Engineer: The target is an SCP-2 sterol transfer family protein from Collinsella, possibly just one domain: MRELFDARAVLFQSEDEGESLCIECAATREGGLAVLQESDGPLTLWCFEESPHRIETEVAPEDMGALLVHFRADNAGMLPAMLRMRFTGHESGQRIRRMLRGLQVPYRVYENAPVR

The starting nanobody, numbered sequentially along its chain, is: QVQLQESGGGLVQAGGSLRLSCAASGTTLSTWNTGWYRQAPGKERELVAGINIRGSTFYADSVKGRFTISRDNAKNTVYLQMNSLKPEDTAVYYCAVGGRGSFPKFGENAYWGQGTQVTVSS

Predicted structure:
Amino acid sequence: MRELFDARAVLFQSEDEGESLCIECAATREGGLAVLQESDGPLTLWCFEESPHRIETEVAPEDMGALLVHFRADNAGMLPAMLRMRFTGHESGQRIRRMLRGLQVPYRVYENAPVR
Amino acid sequence: QVQLQESGGGLVQAGGSLRLSCAASGTTLSTWNTGWYRQAPGKERELVAGINIRGSTFYADSVKGRFTISRDNAKNTVYLQMNSLKPEDTAVYYCAVGGRGSFPKFGENAYWGQGTQVTVSS
């Protein structure tokens, strides 16, 4: 089904000197959480050795329990706005992952892979 | 533990050259992305040049063609060769190291040196 919980929040966005960076989070249709960081430019290429570069952090629906309790949220759809209140700036993705580790919430990280 | 020590700053006339050094102790520089940053009075700190763990380099547009970053792994030292200096290059220059996954344009590094003053007179 479509993600009717796909409330979204932009945590950080910039475009400056040929470099773009956008970090956003959203609830997934299955009731999990996704945080997407996407950047493109010469600094991205230097830092990550590829550009554009994407980093996606995902918390599966079955692993959301401790996170929902921590924020006192009734469902995943409430989380993007709550995360935006606490996690802004160009390192928002890393800071969210640090929080997830501290709460012992499992997550997976996906990075750009070459397209075949 | 980890210490970064800059040297080589000073006063120079426009068109001149300086070579900055960043010597590290307590860590191996080749395991970090290393950057040179500068901050002029009243300005934000900016990334000027970087060298990543594989040796690939980055330069801000304002210094491309004039500055060269290099790393000497045997001396555990990163250099910034600054040629054709202009008065607008006047700033405190900092060496810093950071891991992969940080976006270094905004200066979020694990360790910083104390800085060395570069002054370019006209």
């Amino acid at each position: 089904m479509r993600e009717l919980f796909d409330a979204r929040a932009v945590l950080f966005q910039s475009e400056d000197e040929g470099e773009s960076l956008c970090i956003e989070c959203a609830a997934t249709r299955e009731g999990g959480l996704a945080v997407l960081q996407e950047s493109d430019g010469p600094l991205t290429l230097w830092c990550f050795e590829e550009s554009p570069h994407r980093i996606e952090t995902e918390v599966a629906p079955e692993d959301m329990g401790a996170l929902l309790v921590h924020f006192r949220a009734d469902n995943a759809g409430m989380l993007p706005a709550m995360l935006r209140m606490r996690f802004t700036g160009h390192e928002s993705g890393q800071r969210i992952r640090r929080m997830l580790r501290g709460l012992q919430v499992p997550y997976r990280v996906y990075e750009n892979a070459p397209v075949r | 533990q980890v210490q970064l020590q800059e040297s080589g700053g000073g006063l120079v006339q426009a068109g001149g050259s300086l070579r900055l050094s960043c010597a590290a102790s307590g860590t191996t520089l080749s395991t970090w992305n290393t950057g040179w940053y500068r901050q002029a009075p009243g300005k934000e700190r900016e990334l000027v040049a970087g060298i990543n763990i594989r040796g690939s380099t980055f330069y801000a547009d304002s210094v491309k063609g004039r500055f060269t970053i290099s790393r000497d792994n045997a001396k555990n030292t990163v250099y910034l060769q600054m040629n054709s200096l202009k008065p607008e290059d006047t700033a405190v220059y900092y060496c810093a190291v950071g891991g992969r996954g940080s976006f270094p344009k905004f200066g979020e590094n694990a360790y910083w040196g104390q800085g060395t003053q570069v002054t370019v007179s006209s």

Analyst: However plausible, the structures and binding effects here are computed, not measured.

Engineer: Is the binder worse after F103Y/F106Y/N109G?

Analyst: No, it is predicted to bind better and becomes the working design. In CDR3, Y103 keeps the phenylalanine's packing on target E19, L21 and L43, adds S39 and F48, and hydrogen-bonds to E19, as its new hydroxyl allows. Y106 still lies against target F12 and H90, while G109 grazes Q94. Y103 is the likeliest contributor, though it isn't isolated.

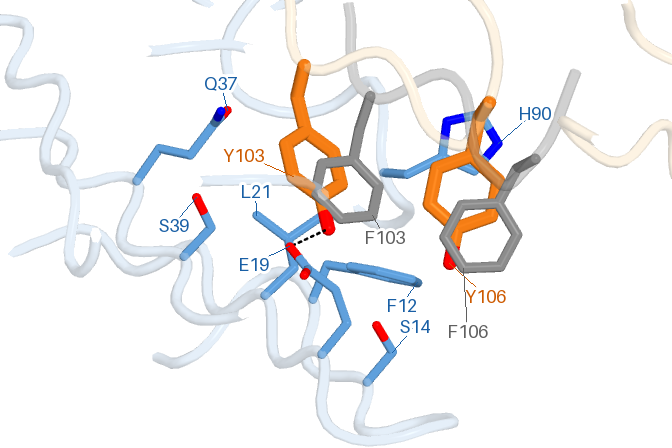
F103Y and F106Y near target F12, E19, L21 and H90, with old side chains gray, new ones orange and target residues blue. Only one of the repeated predictions is pictured each time, with dashes for its possible hydrogen bonds; the description keeps to bonds found in a majority of the models.

Engineer: What's the verdict on F58Y/S102T/E108S: tighter, looser or the same?

Analyst: About the same in the model, so the working design stays. Y58 in CDR2 still rests on target L43 and W46, and T102 only brushes C47 and F48. S108 stops packing against target H90 but keeps the hydrogen bond to it.

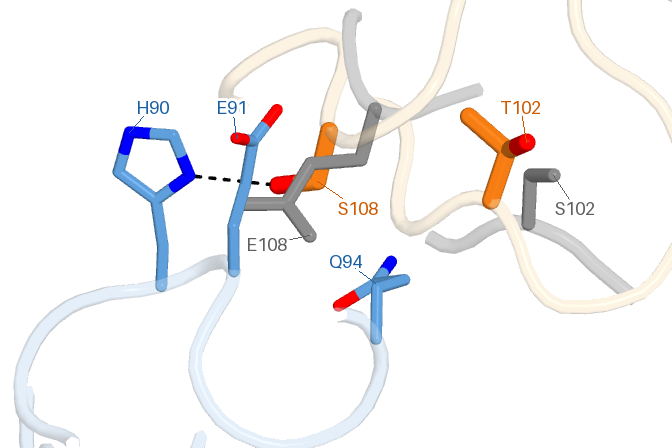
E108S and S102T, with target H90, E91 and Q94.

Engineer: Is G50F/N52E worth making?

Analyst: Probably not; predicted binding falls sharply, with no reliable pose. In CDR2, G50 sits at the edge of target W46, and N52 hydrogen-bonds to that residue's backbone. A phenyl ring may not fit, and glutamate may be repelled by target E49.

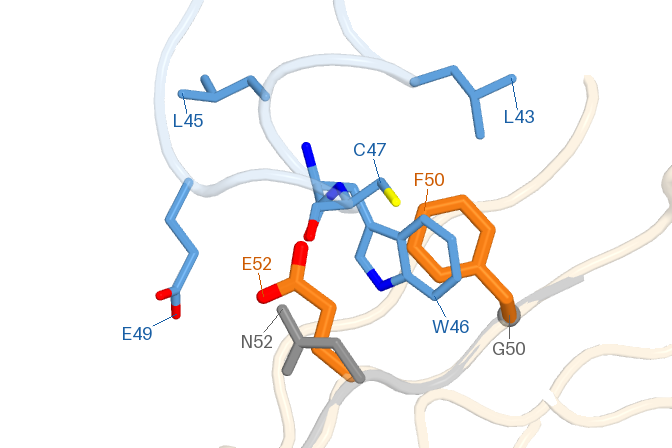
G50F and N52E laid onto the earlier pose, near target W46, C47 and E49.

Engineer: Does G101Y/S102H/E108D weaken binding?

Analyst: No, the prediction improves, and we keep all three. Where glycine hardly reached the target, Y101 lays a ring against I55, V109 and E111, plausibly filling unused space. H102 remains peripheral. D108 keeps the hydrogen bond to target H90, despite the nearby negative charge of E91.

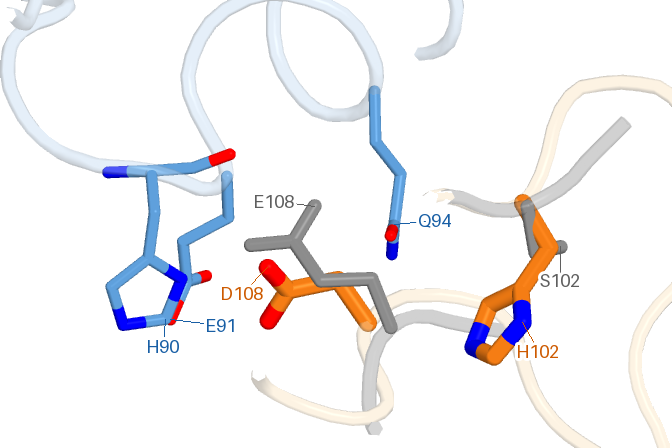
E108D and S102H, with target H90, E91 and Q94.

Engineer: Tighter or looser with G50S/Y101I/Y106F?

Analyst: Much looser by prediction, and the binder can't be placed reliably. The substitutions remove Y101's ring and Y106's hydroxyl, and add a side chain beside target W46. Both replacements of G50 accompany a lost pose, so space there may be tight, but neither comes alone.

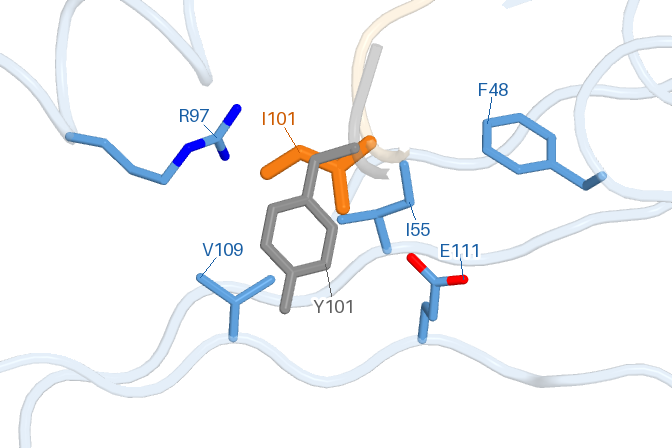
Y101I, with target F48, I55, V109 and E111.

Engineer: Would Y101G/D108P/G109N pay off?

Analyst: Probably not; binding is predicted to fall. G101 gives up the ring's packing on target I55, V109 and E111. P108 loses the hydrogen bond to target H90, and N109 loses the backbone bond that G109 makes to Q94 in the working design. Any of these could matter.

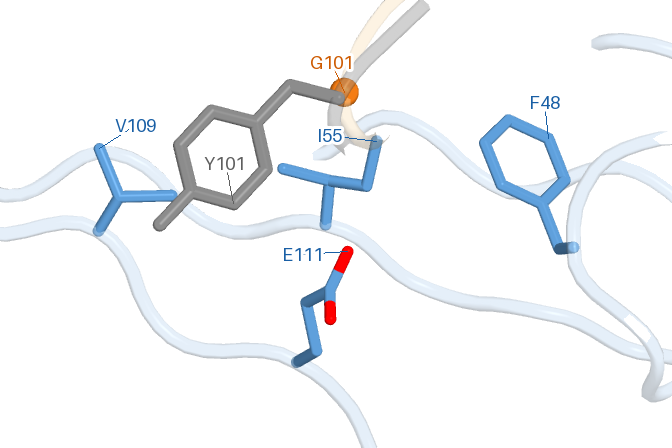
Y101G, with target F48, I55, V109 and E111.

Engineer: Is the binder worse with Y101G/Y103F/D108Y?

Analyst: Yes, it is predicted to be far worse. The ring at 101 goes again, F103 still packs but cannot hydrogen-bond to target E19, and Y108 makes no lasting contact. New bonds from G101 to target Q94 and from Y106 to target S14 apparently don't compensate.

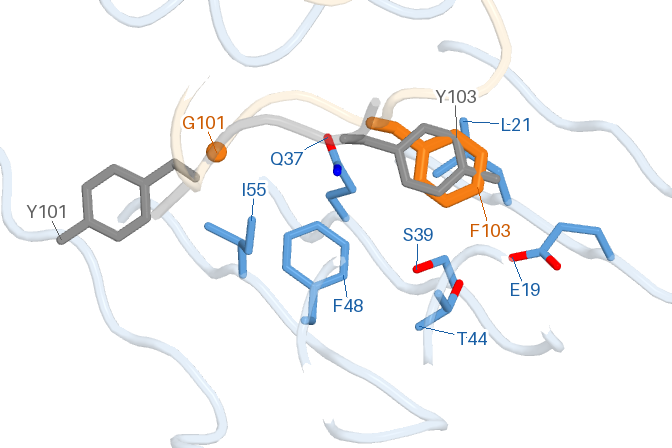
Y103F and Y101G, with target E19, L21, S39, F48 and I55.

Engineer: Your verdict on N33V/R54H/Y103Q?

Analyst: Far looser in the model, and the pose shifts. V33 in CDR1 trades a hydrogen bond to target C47's backbone for packing on W46 and C47. H54 loses arginine's salt bridge to target E49, and Q103 leaves the E19 patch for F48. Binder R100 also loses its salt bridge to target E111, so the disruption spreads beyond the substituted positions.

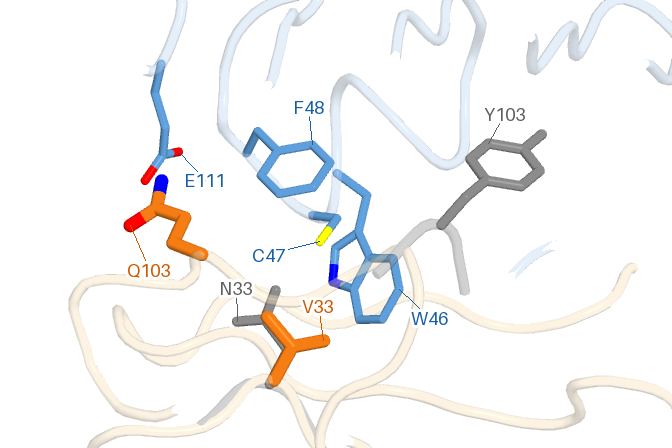
Y103Q and N33V, with the old binder laid onto the new pose near target W46, C47, F48 and E111.

Engineer: I'm thinking about H102T/P104M. Worth it?

Analyst: Probably, yes. A gain is predicted, and this becomes the working design. T102 remains marginal, while M104 keeps proline's packing on target W46 and C47 but leaves L43. Binder Y103 now also meets target F48, and Y106 meets L21. Replacing the rigid proline may let the loop settle more closely.

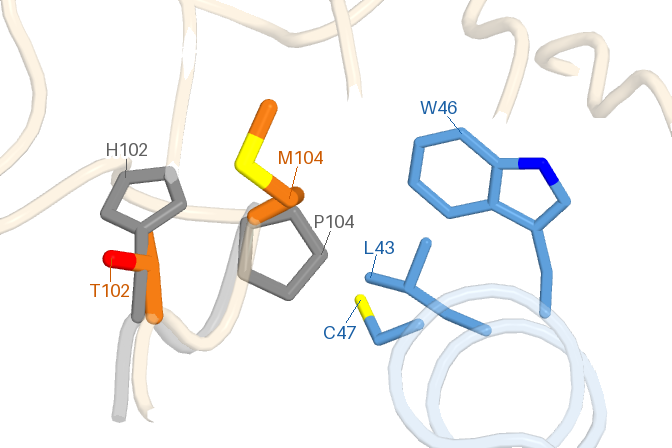
P104M and H102T, with target L43, W46 and C47.

Engineer: Does N52G/F58Y/G99R make it worse?

Analyst: Yes, the predicted binding is weaker. G52 loses both the packing on target W46 and the bond to its backbone. Y58 keeps the same partners, and R99 finds none. Since F58Y appeared earlier in a neutral design, the loss at 52 is the more visible explanation.

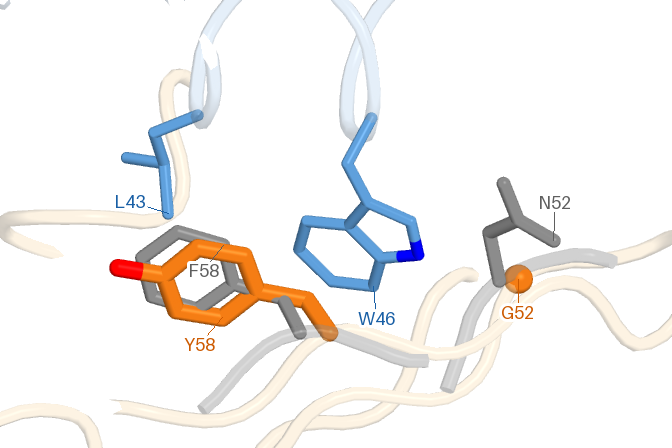
F58Y and N52G, with target L43 and W46.

Engineer: Which way does T34S/N52D/Y103H go?

Analyst: Toward much looser predicted binding, without a dependable pose. T34 only skims target W46. D52, like the earlier glutamate, brings negative charge toward target E49, and H103 may be too short to replace tyrosine's bond to E19. Both explanations are tentative.

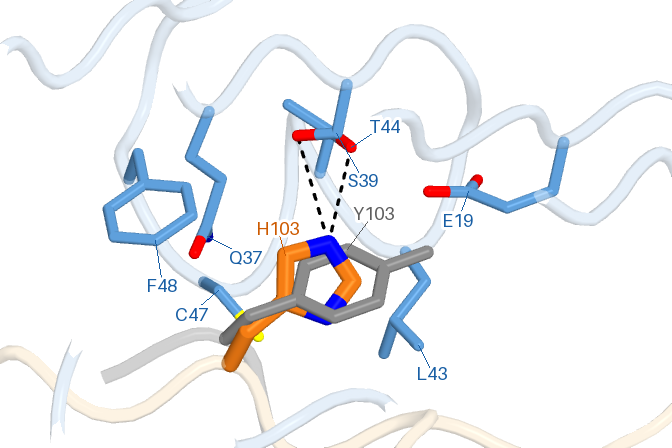
Y103H, with target E19, S39, L43 and F48.

Engineer: Is S56F/T57L/Y103H worthwhile?

Analyst: Probably not; a large drop is predicted. F56 keeps its backbone bond to target W46, and L57 remains marginal. H103 holds on to target F48 but leaves E19, L21, S39 and L43, bonding to E111 instead. The pose shifts, and binder R100 loses its salt bridge, as it did with Q103. That suggests the tyrosine helps position the loop.

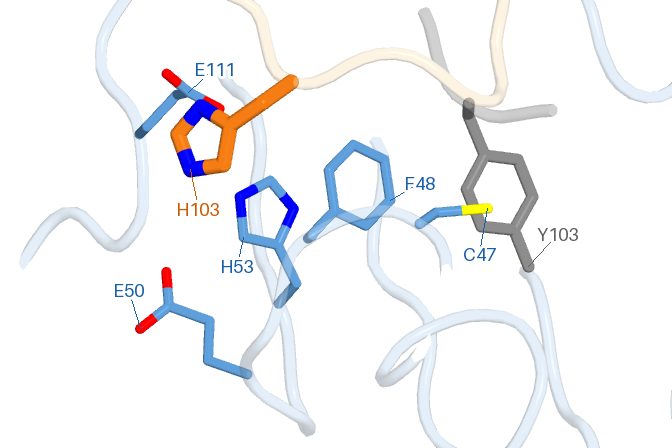
Y103H, with the old binder laid onto the new pose near target C47, F48 and E111.

Engineer: Do we lose binding with N33Y/M104L/D108E?

Analyst: Yes, a great deal, according to the prediction. Y33 keeps the bond to target C47's backbone, and L104 still meets W46 and C47. E108 loses target H90, although glutamate bonded to it in an earlier design. These contacts don't explain so large a fall.

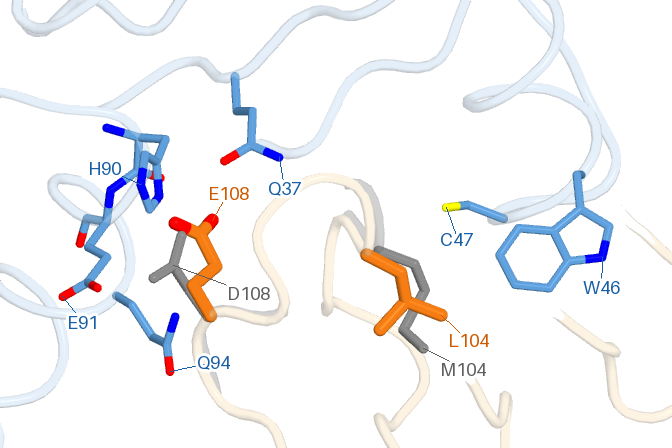
D108E and M104L, with target W46, C47, H90 and E91.

Engineer: Tighter, looser or the same for L29I/N52I/I53R?

Analyst: Predicted tighter, and all three carry forward. I52 gives up the bond to target W46's backbone but packs against W46, C47 and E49. Binder N33 also loses its bond to C47, and R54 and R100 lose some packing. With neither I29 nor R53 in steady contact, I infer that a snug nonpolar side chain at 52 outweighs those losses.

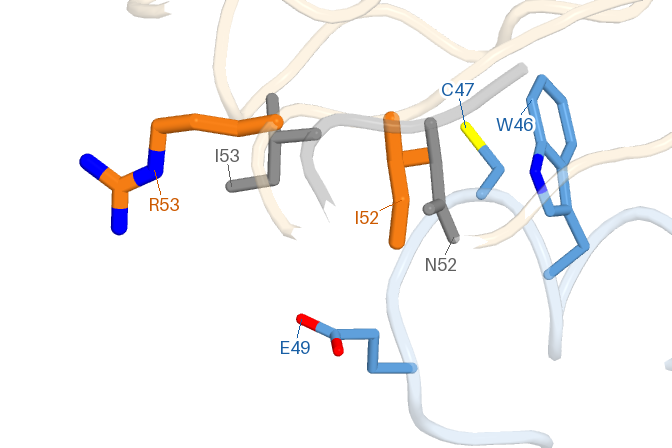
N52I and I53R, with target W46, C47 and E49.

Engineer: Is there anything to gain from I52W/S56G/R100Y?

Analyst: Probably not; predicted binding drops steeply, and no pose is trustworthy. Tryptophan may be too large for isoleucine's place. G56 could loosen the backbone that bonds to target W46, and neutral Y100 cannot form the salt bridge to E111.

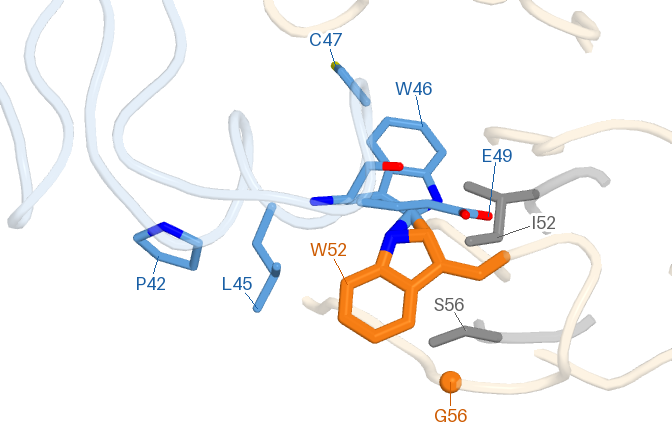
I52W and S56G, with target W46, C47 and E49.

Engineer: Is the binder worse after I51H/T102V/Y106F?

Analyst: Yes, much worse in the model. H51 loses a faint touch on target W46, and V102 remains peripheral. F106 loses tyrosine's packing on target L21 and H90. Phenylalanine did pack here in the starting design, so its effect may depend on the surrounding loop.

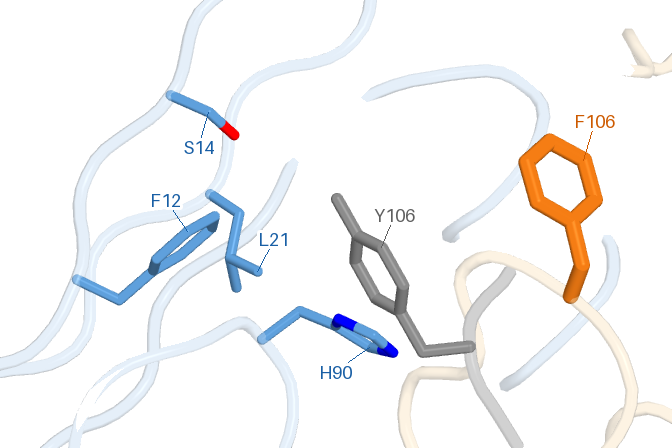
Y106F, with target F12, S14, L21 and H90.

Engineer: Which design comes out best?

Analyst: The working design reached with L29I/N52I/I53R, which has a confidently modelled interface and is predicted to bind far better than the start: QVQLQESGGGLVQAGGSLRLSCAASGTTISTWNTGWYRQAPGKERELVAGIIRRGSTFYADSVKGRFTISRDNAKNTVYLQMNSLKPEDTAVYYCAVGGRYTYMKYGDGAYWGQGTQVTVSS

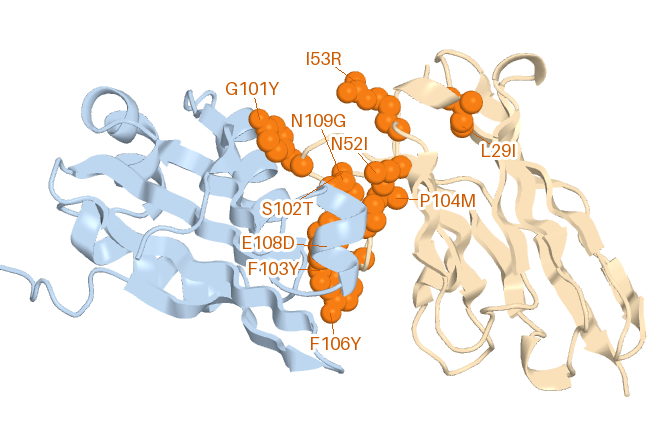
The final complex, with the target pale blue, the binder pale orange and side chains that differ from the start as orange spheres.

Engineer: So what does this target want from a binder?

Analyst: The predictions favor nonpolar packing around its helical L43, W46 and C47, supplied by binder I52, F58 and M104. They favor tyrosines in CDR3: Y101 against target I55, V109 and E111, Y103 bonding to E19 while covering L21 and F48, and Y106 against L21 and H90. Binder R54 and R100 pair with the acidic target residues E49 and E111, while a short polar side chain at 108 bonds to H90.

The models argue against replacing binder G50, putting an acid, glycine or tryptophan at 52, or giving up the tyrosines and salt bridges. Position 102 appears more forgiving. Since every design combines substitutions, each single-position preference remains an inference.